# Substitutions in an antibody Fv against an actinomycete IrrE N-terminal-like domain-containing protein

Target, the IrrE N-terminal-like domain-containing protein from Actinomycetes: MLTLKNKGGETVGITLNQLYQIAENAELNIIETPLNDDEMGYYDDSTHTILLDNTLNDRQKKCTLAHELVHAKHHDSNHDKRTEARTIRETANWLIDPLEYATIEQLYEGNGTLMALELDITMQVLDDYQHILASRF

Starting Fv, numbered sequentially along each chain (H: heavy, L: light; unprefixed residues are the target's): VH: EVQLQQSGPELVKPGASVKISCKASGYNITSSHMNWVKQSPEKSLEWIGEMIPKNGDTTYNQNFKAKATLTVDQSSSTAYMQLKSLTSEDSAVYYCARLKIYIIGGTQTPENVWGTGTTVTVSS VL: DIQMTQSPASLSASVGATVTITCRTSENKHIVVAWYQQRQGKSPQLLVYANSNLVDGVPSRFSGSGSGTQYSLKINSLQSEDVARYYCQHLFRAPLTFGGGTQLEIK

Modelled complex:
């Protein structure tokens, strides 16, 4: 269950707790530990293990965990540019519901900071999604 | 309470095979990876491999790929390791182990449980 | 494969002393270290996971630390019940290699 709506018609996107449950159901280990500069997460297929940097806030953790879960779904053994590009697109499409995005975009008139906050995602994931939308034309 | 009970000691001749059992109790065996570890008489520890009981996926240490076969019987909550073509170098204590680190309610939680150990002695 | 070079191989110290056991890794990225205690005749038991996290119920005189290629287990105020063999293990990316072990004794 990747996206839920509440009774008031407001869209409820996938949550960090739901992502943890998906990892548990897939028998993936998650280890929170300091990572090198600028790295937020990493997936290793040989041990079915995801590393998350232990300084991430909950939004960063959600987006990073979703990214690593996409790697796990594909059993990726490396993180080359093609694999990362696919993973970035798949993650953005997973975390952002198109109907909720359209509503939030109209509501905040393209204020990216407010949109990312309301969609409960990072600015990077929002930017990734916007690039996907632009490329459809 | 989580426990891993292993089969008893084995005394075997060179060239034979043995199958060591590891029965899980106090948890669903499909909820975590099952690892196997060799402890030599010199007390060194070697990771043999791990298996994901739910789907049977295995990852082996290359040094054991021709020696060990890991399996699971979910209905009996029992993991197995078969060792073939035994030599004196295979004489050791063998452990199964649950090595899991997971998140519950936002809190990182380790679960590390080792089996009771199975002594295999290979003699002429 | 990641190599885990554990030192010292044996260690003797008095009750009340502070001791440190070290693991040096052959790589410095994505290193996740666990520390185990094995009392004579028993299975290993986890003390520390993910470099510095102490397992619930382990005495606070045990601590783990490290970064890069060097990781350590420290025992403050050594007790007689700490006589055991200690191992480090790398937990990320197969093979999950153990250090050679350290035998700890009381003088």
């Amino acid at each position: 269950m990747l996206t839920l709506k509440n009774k008031g018609g407001e869209t409820v996107g996938i949550t960090l707790n739901q992502l943890y449950q998906i990892a548990e159901n897939a028998e993936l280990n998650i280890i929170e530990t300091p990572l090198n500069d600028d790295e937020m997460g990493y997936y290793d297929d040989s041990t079915h293990t995801i590393l998350l940097d232990n300084t991430l806030n909950d939004r960063q953790k959600k987006c990073t965990l979703a990214h690593e879960l996409v790697h796990a779904k594909h059993h990726d053994s490396n993180h080359d540019k093609r694999t990362e590009a696919r993973t970035i697109r798949e993650t953005a499409n997973w975390l952002i519901d198109p109907l909720e995005y359209a509503t939030i975009e109209q509501l905040y008139e393209g204020n990216g900071t407010l949109m990312a906050l309301e969609l409960d995602i990072t600015m990077q994931v929002l930017d990734d999604y916007q690039h996907i939308l632009a490329s459809r034309f | 309470e989580v426990q891993l009970q292993q089969s008893g000691p084995e005394l075997v001749k060179p060239g034979a095979s043995v199958k060591i059992s590891c029965k899980a109790s106090g948890y669903n065996i499909t909820s975590s990876h099952m690892n196997w570890v060799k402890q030599s008489p010199e007390k060194s520890l070697e990771w043999i491999g791990e298996m994901i009981p739910k789907n049977g996926d295995t990852t082996y240490n290359q040094n054991f790929k021709a020696k060990a076969t890991l399996t699971v019987d979910q209905s009996s909550s029992t993991a197995y390791m078969q060792l073939k073509s035994l030599t004196s170098e295979d004489s050791a204590v063998y452990y199964c182990a649950r090595l899991k680190i997971y998140i519950i309610g936002g809190t990182q939680t380790p679960e590390n449980v080792w089996g009771t150990g199975t002594t295999v002695t290979v003699s002429s | 494969d990641i190599q885990m070079t554990q030192s010292p191989a044996s260690l003797s110290a008095s009750v009340g002393a502070t001791v440190t056991i070290t693991c040096r890794t052959s790589e410095n990225k994505h290193i996740v270290v666990a520390w185990y205690q094995q009392r004579q005749g028993k299975s290993p038991q986890l003390l520390v996971y993910a470099n510095s996290n102490l397992v619930d119920g382990v005495p606070s005189r045990f601590s783990g630390s490290g970064s890069g290629t060097q990781y350590s287990l420290k025992i403050n105020s050594l007790q007689s019940e700490d006589v055991a063999r200690y191992y480090c293990q790398h937990l990320f990316r197969a093979p999950l290699t153990f250090g050679g072990g350290t035998q700890l004794e009381i003088k």

Every structure and binding effect described here is a computational prediction, not a measurement.

## H:Tyr102→Thr

The predicted effect of H:Tyr102→Thr is that binding gets neither stronger nor weaker. This CDR-H3 tyrosine only grazes Glu24 and Ile30, and threonine makes no lasting contact, so the ring appears to contribute little. The starting design remains the current lead.

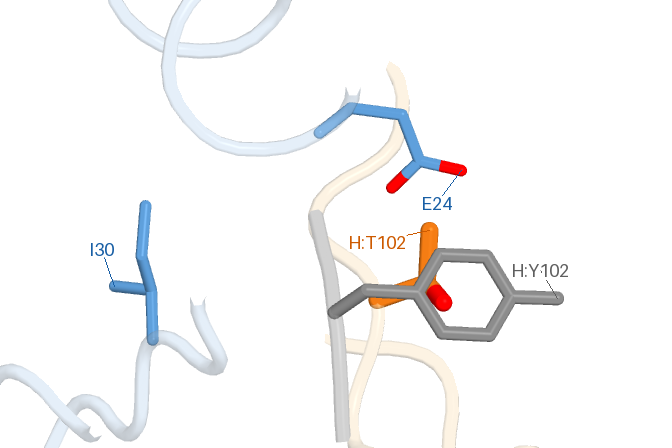
H:Tyr102→Thr beside Glu24 and Ile30, with the old side chain gray, the new one orange and target residues blue. In every panel, a dashed line is a polar contact in that particular model; the description keeps to bonds found in a majority of the models.

## L:Val32→Tyr, L:Phe92→Leu and L:Arg93→His

With L:Val32→Tyr, L:Phe92→Leu and L:Arg93→His, predicted binding weakens. In CDR-L1, L:Tyr32 keeps Leu51 but trades Ile31 for Thr33 and Leu35. In CDR-L3, L:Leu92 loses Tyr42, while L:His93 picks it up and hydrogen-bonds to Asp44, giving up a backbone bond to Thr47. The salt bridge from H:Lys100 to Glu24 also disappears, suggesting a shift across the interface. The mutant is dropped.

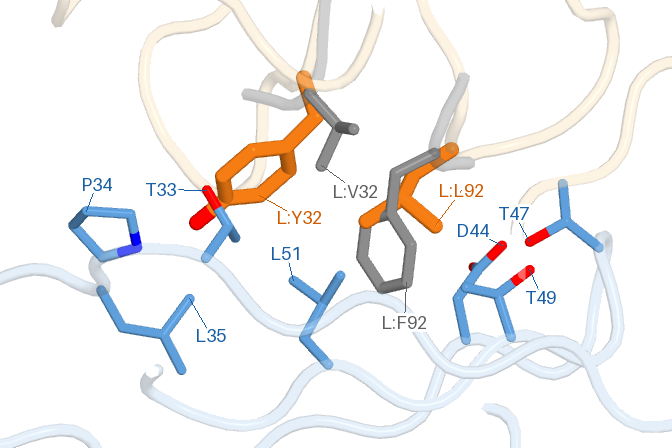
L:Phe92→Leu and L:Val32→Tyr with Thr33, Leu35, Asp44, Thr49 and Leu51.

## H:Ile104→Lys, H:Gly105→Asn and H:Thr109→Val

For the mutant carrying H:Ile104→Lys, H:Gly105→Asn and H:Thr109→Val, modelled association is favored over the current lead. None of these CDR-H3 positions holds a steady contact before or after, although the H:Lys54 backbone gains a hydrogen bond to Glu27. The benefit may come through loop conformation and cannot be assigned to one substitution. All three are carried forward.

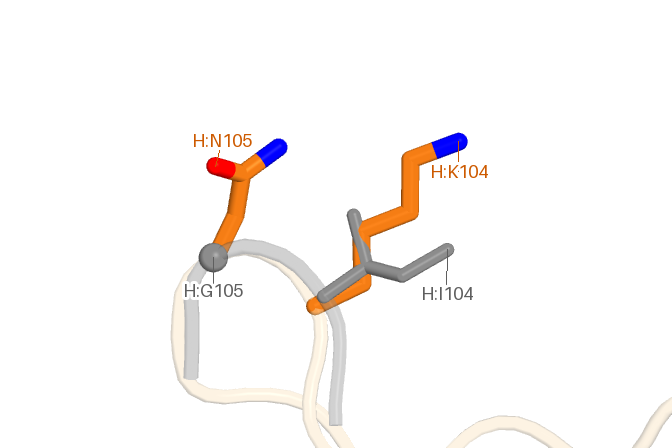
H:Ile104→Lys and H:Gly105→Asn, with no target residue near enough to draw.

## H:Lys54→Thr, H:Leu99→Pro and L:Ile31→Thr

The predicted effect of H:Lys54→Thr, H:Leu99→Pro and L:Ile31→Thr is that binding gets much weaker. In CDR-H2, threonine adds a hydrogen bond to Glu27 but loses lysine's bond to the Asn25 backbone. The other two positions have little or no target contact. Proline may distort the base of CDR-H3, since H:Ile101 loses its backbone bond to Asn29, but the causes cannot be separated. None is kept.

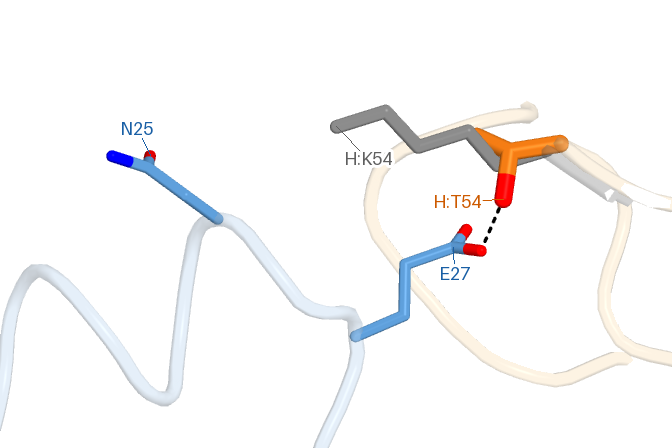
H:Lys54→Thr beside Asn25 and Glu27.

## H:Thr30→Asn, L:Ala50→Lys and L:Ala94→Gln

With H:Thr30→Asn, L:Ala50→Lys and L:Ala94→Gln, binding is predicted to weaken sharply. In the current lead, H:Thr30 brushes Glu27, L:Ala50 lies lightly against the Ile31–Thr33 strand, and the L:Ala94 backbone bonds to Ser46. The mutant cannot be placed reliably on the target, so crowding by the larger side chains is only a guess. It is set aside.

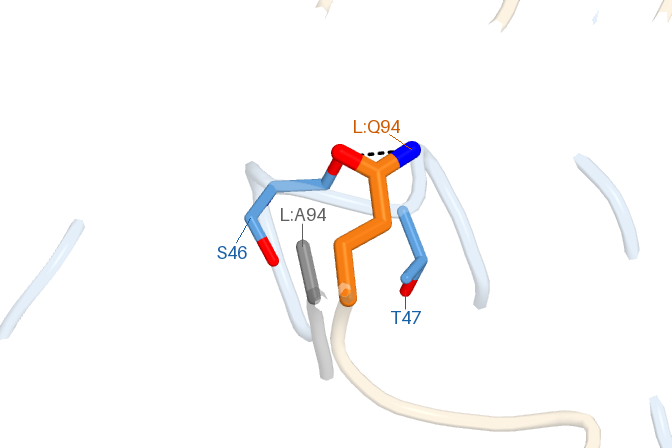
L:Ala94→Gln beside Ser46 and Thr47.

## H:Lys54→Leu and L:His30→Met

For the binder carrying H:Lys54→Leu and L:His30→Met, computed association is disfavored relative to the current lead. H:Leu54 still rests on Glu27 but loses the hydrogen bonds to it and to Asn25. L:Met30 keeps Tyr42 and Leu51 but loses histidine's bond to Glu39. Both put nonpolar side chains beside acidic loop residues, which plausibly explains the cost. Neither is adopted.

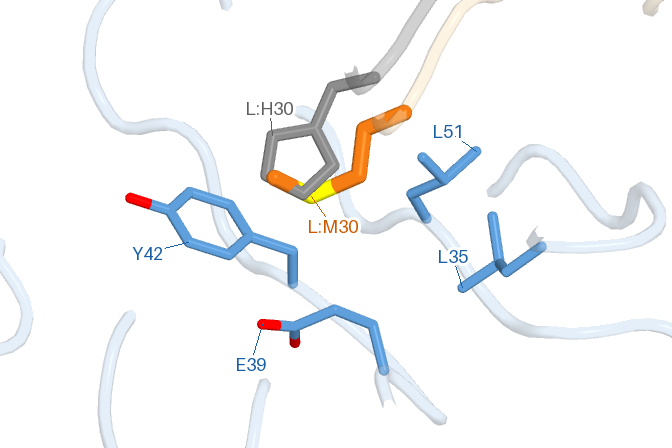
L:His30→Met among Leu35, Glu39, Tyr42 and Leu51.

## L:Phe92→Leu

The expected effect of L:Phe92→Leu alone is that binding stays about the same. Like phenylalanine, leucine covers Tyr42, Asp44, Thr49 and Leu51, so this strand surface seems not to require an aromatic ring. The earlier loss with L:Leu92 therefore probably involved its companion substitutions. The current lead keeps phenylalanine.

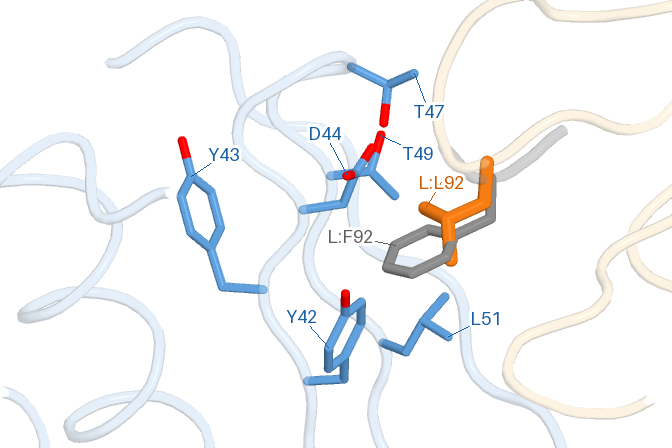
L:Phe92→Leu against Tyr42, Asp44, Thr49 and Leu51.

## H:Ile52→Val and H:Ile101→Asp

With H:Ile52→Val and H:Ile101→Asp, modelled binding weakens greatly. H:Val52 preserves the packing against Glu27 and His48. H:Ile101 lies on Ile31 and bonds through its backbone to Asn29 and Ile30, an anchor that aspartate loses entirely. The H:Lys100 salt bridge goes too. A charge against this hydrophobic strand is the likelier cause, though it is not isolated here. The pair is discarded.

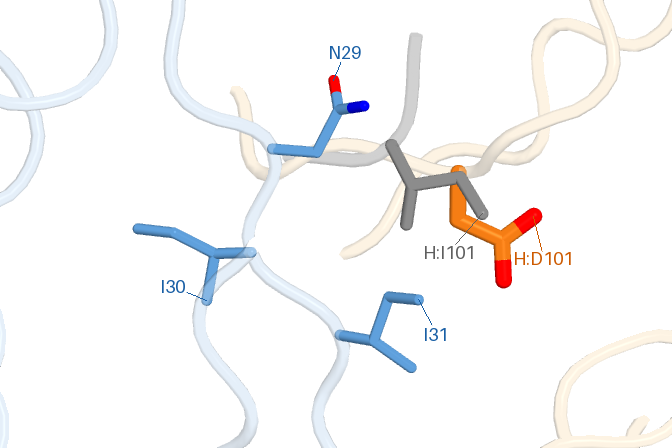
H:Ile101→Asp beside Asn29, Ile30 and Ile31.

## H:Lys100→Arg and H:Tyr102→Arg

For the mutant carrying H:Lys100→Arg and H:Tyr102→Arg, predicted association is less favorable than for the current lead. H:Arg100 preserves the salt bridge to Glu24 on the target's helix, and H:Arg102 joins it, while H:Lys54 loses its backbone bond to Glu27. Two bulky cations may compete for one carboxylate, but the contacts do not clearly explain the decline. The current lead stands.

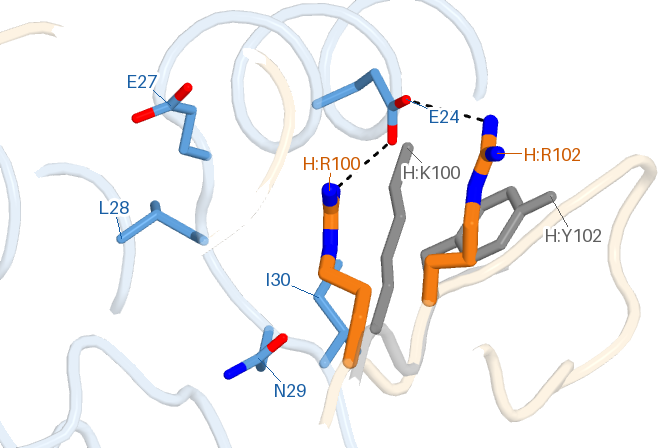
H:Lys100→Arg and H:Tyr102→Arg near Glu24, Glu27, Asn29 and Ile30.

## H:Ile103→Met

The predicted effect of H:Ile103→Met is that binding gets weaker. Both side chains sit against Tyr20, Ile30 and Glu32, where helix meets strand, so the contacts offer no explanation. Flexible methionine may cost more to hold in place than β-branched isoleucine. Isoleucine stays.

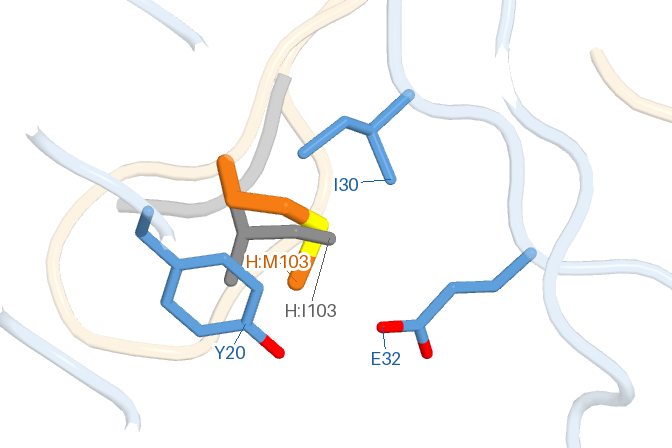
H:Ile103→Met against Tyr20, Ile30 and Glu32.

## H:Ile101→Asn

With H:Ile101→Asn, computed binding falls steeply. Asparagine only skims Asn29, Ile30 and Ile31, losing isoleucine's packing and backbone bonds. Since a neutral side chain behaves much like aspartate, charge alone cannot be the problem. Hydrophobic contact with Ile31 probably holds the backbones together. The substitution is rejected.

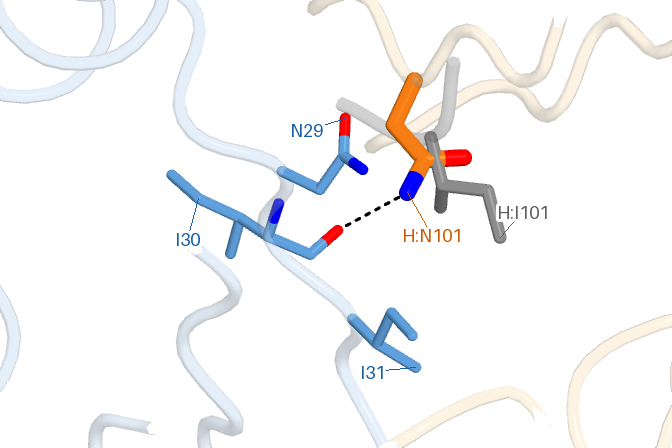
H:Ile101→Asn beside Asn29, Ile30 and Ile31.

## L:Phe92→Tyr

For the binder carrying L:Phe92→Tyr, modelled association is strongly disfavored relative to the current lead. Tyrosine keeps phenylalanine's partners and adds a hydrogen bond to the Asp44 backbone. However, H:Thr59 stops packing against Ser46, L:Leu96 leaves Thr47, and H:Ile101 loses its bond to Asn29. Accommodating the hydroxyl may displace the Fv, which leucine would not need to do. Phenylalanine is retained.

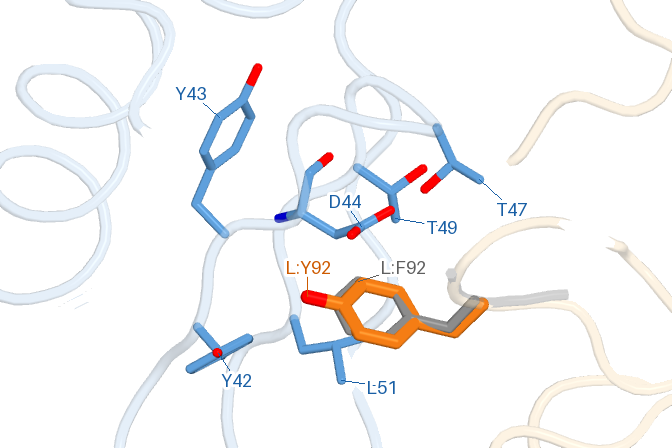
L:Phe92→Tyr against Tyr42, Asp44, Thr49 and Leu51.

## H:Ile103→Val

The expected effect of H:Ile103→Val is little change in binding. Valine keeps Tyr20 and Glu32 but no longer reaches Ile30, while H:Glu50 gains contact with Thr47 and H:Lys100 packs against Glu24. Set beside methionine, this suggests that a compact, branched shape matters more than reach. The current lead is unchanged.

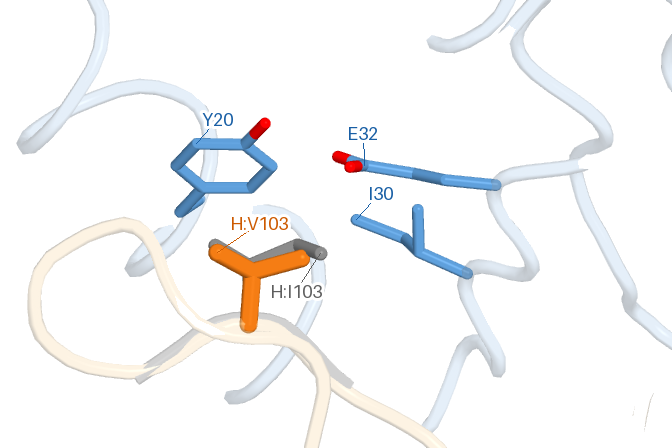
H:Ile103→Val beside Tyr20, Ile30 and Glu32.

## H:Pro110→Val

With H:Pro110→Val, predicted binding improves. Neither residue contacts the target steadily. Elsewhere, H:Glu50 now meets Thr47 and hydrogen-bonds to His48, and H:Lys100 packs against Glu24. Removing proline's backbone constraint may let CDR-H3 settle better, although similar packing appeared with H:Val103 without benefit. This mutant becomes the current lead.

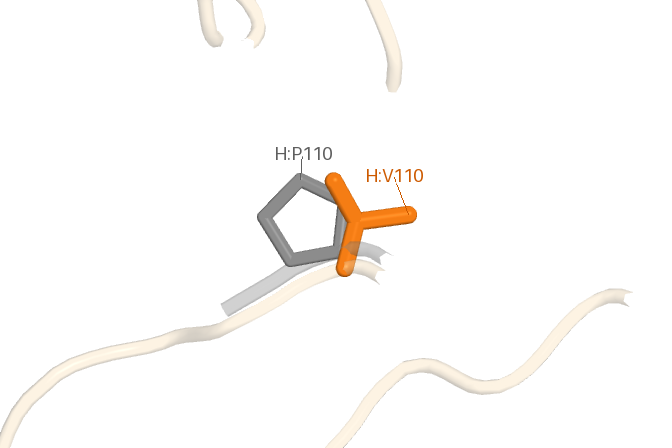
H:Pro110→Val, with no target residue within drawing range.

## H:Ile52→Tyr and H:Tyr102→Phe

For the mutant carrying H:Ile52→Tyr and H:Tyr102→Phe, computed association is favored over the current lead. H:Tyr52 keeps His48, exchanges Glu27 for Thr47, and hydrogen-bonds to the Ser46 backbone. H:His33 gains packing against Glu27 and Asn29 and a bond to the latter, while H:Glu50 loses its recent contacts. H:Phe102 just grazes Ile30, as tyrosine did. The contacts point toward H:Tyr52, but it is not tested alone. Both are carried forward.

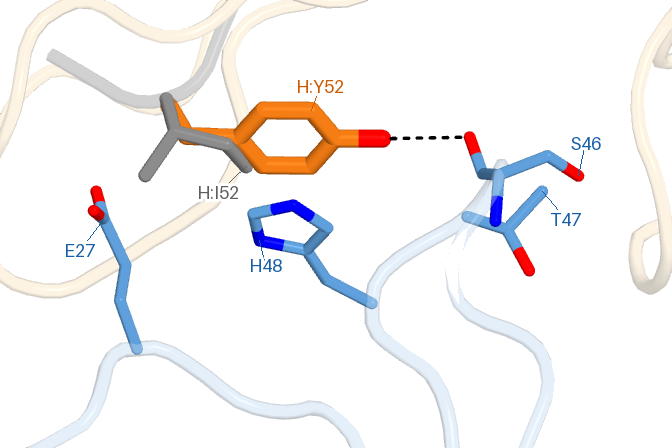
H:Ile52→Tyr with Glu27, Ser46, Thr47 and His48.

## H:His33→Gly, H:Asn55→Tyr and H:Ile103→Tyr

The predicted effect of H:His33→Gly, H:Asn55→Tyr and H:Ile103→Tyr is that binding gets weaker. Glycine removes the CDR-H1 histidine's contacts with Glu27, Asn29 and His48. H:Tyr55 reaches Glu27, His48 and His75, where asparagine merely brushed Glu27, and H:Tyr103 adds a hydrogen bond to Glu32. These gains apparently fail to offset losing the histidine, the H:Tyr52 bond to Ser46 and the H:Lys100 salt bridge. The mutant is not kept.

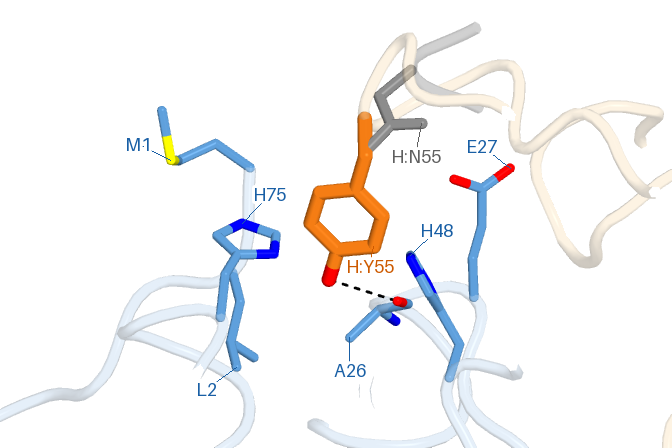
H:Asn55→Tyr near Glu27, His48 and His75.

## The resulting Fv

The best design combines H:Ile52→Tyr, H:Tyr102→Phe, H:Ile104→Lys, H:Gly105→Asn, H:Thr109→Val and H:Pro110→Val with the original light chain. Its interface is modelled confidently, and it is predicted to bind far better than the starting Fv.

Final sequence: VH: EVQLQQSGPELVKPGASVKISCKASGYNITSSHMNWVKQSPEKSLEWIGEMYPKNGDTTYNQNFKAKATLTVDQSSSTAYMQLKSLTSEDSAVYYCARLKIFIKNGTQVVENVWGTGTTVTVSS VL: DIQMTQSPASLSASVGATVTITCRTSENKHIVVAWYQQRQGKSPQLLVYANSNLVDGVPSRFSGSGSGTQYSLKINSLQSEDVARYYCQHLFRAPLTFGGGTQLEIK

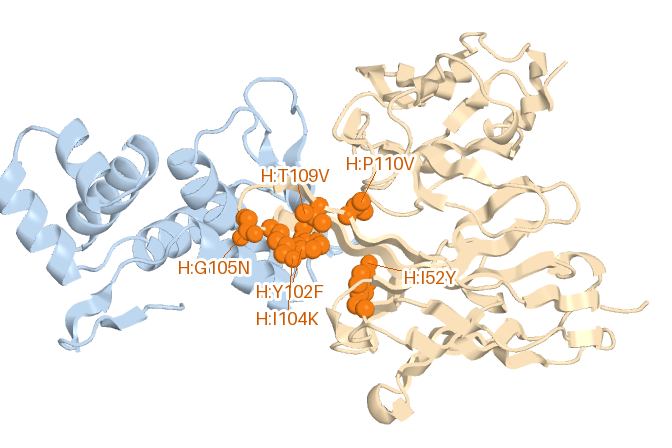
The final complex, with the target pale blue, the binder pale orange and side chains that differ from the start as orange spheres.

## What this target wants

Along the Asn29–Glu32 strand, the predictions favor backbone pairing supported by hydrophobic isoleucine at H:101, with a compact, β-branched residue at H:103 against Tyr20. On the Tyr42–Leu51 surface they favor nonpolar phenylalanine or leucine at L:92.

Around these anchors, the favored designs keep hydrogen-bonding or cationic partners for the target's glutamates: H:Lys100 for Glu24, H:His33 and H:Lys54 for Glu27, and L:His30 for Glu39. Tyrosine at H:52 appears to suit the Ser46–His48 turn. That evidence comes from combined substitutions and is less certain. Positions away from the target also deserve attention, especially H:110, where valine is favored over proline.

The predictions argue against aspartate or asparagine at H:101, methionine at H:103, tyrosine at L:92 and paired arginines at Glu24. An added hydrogen bond or salt bridge is a poor guide when established contacts elsewhere are lost with it.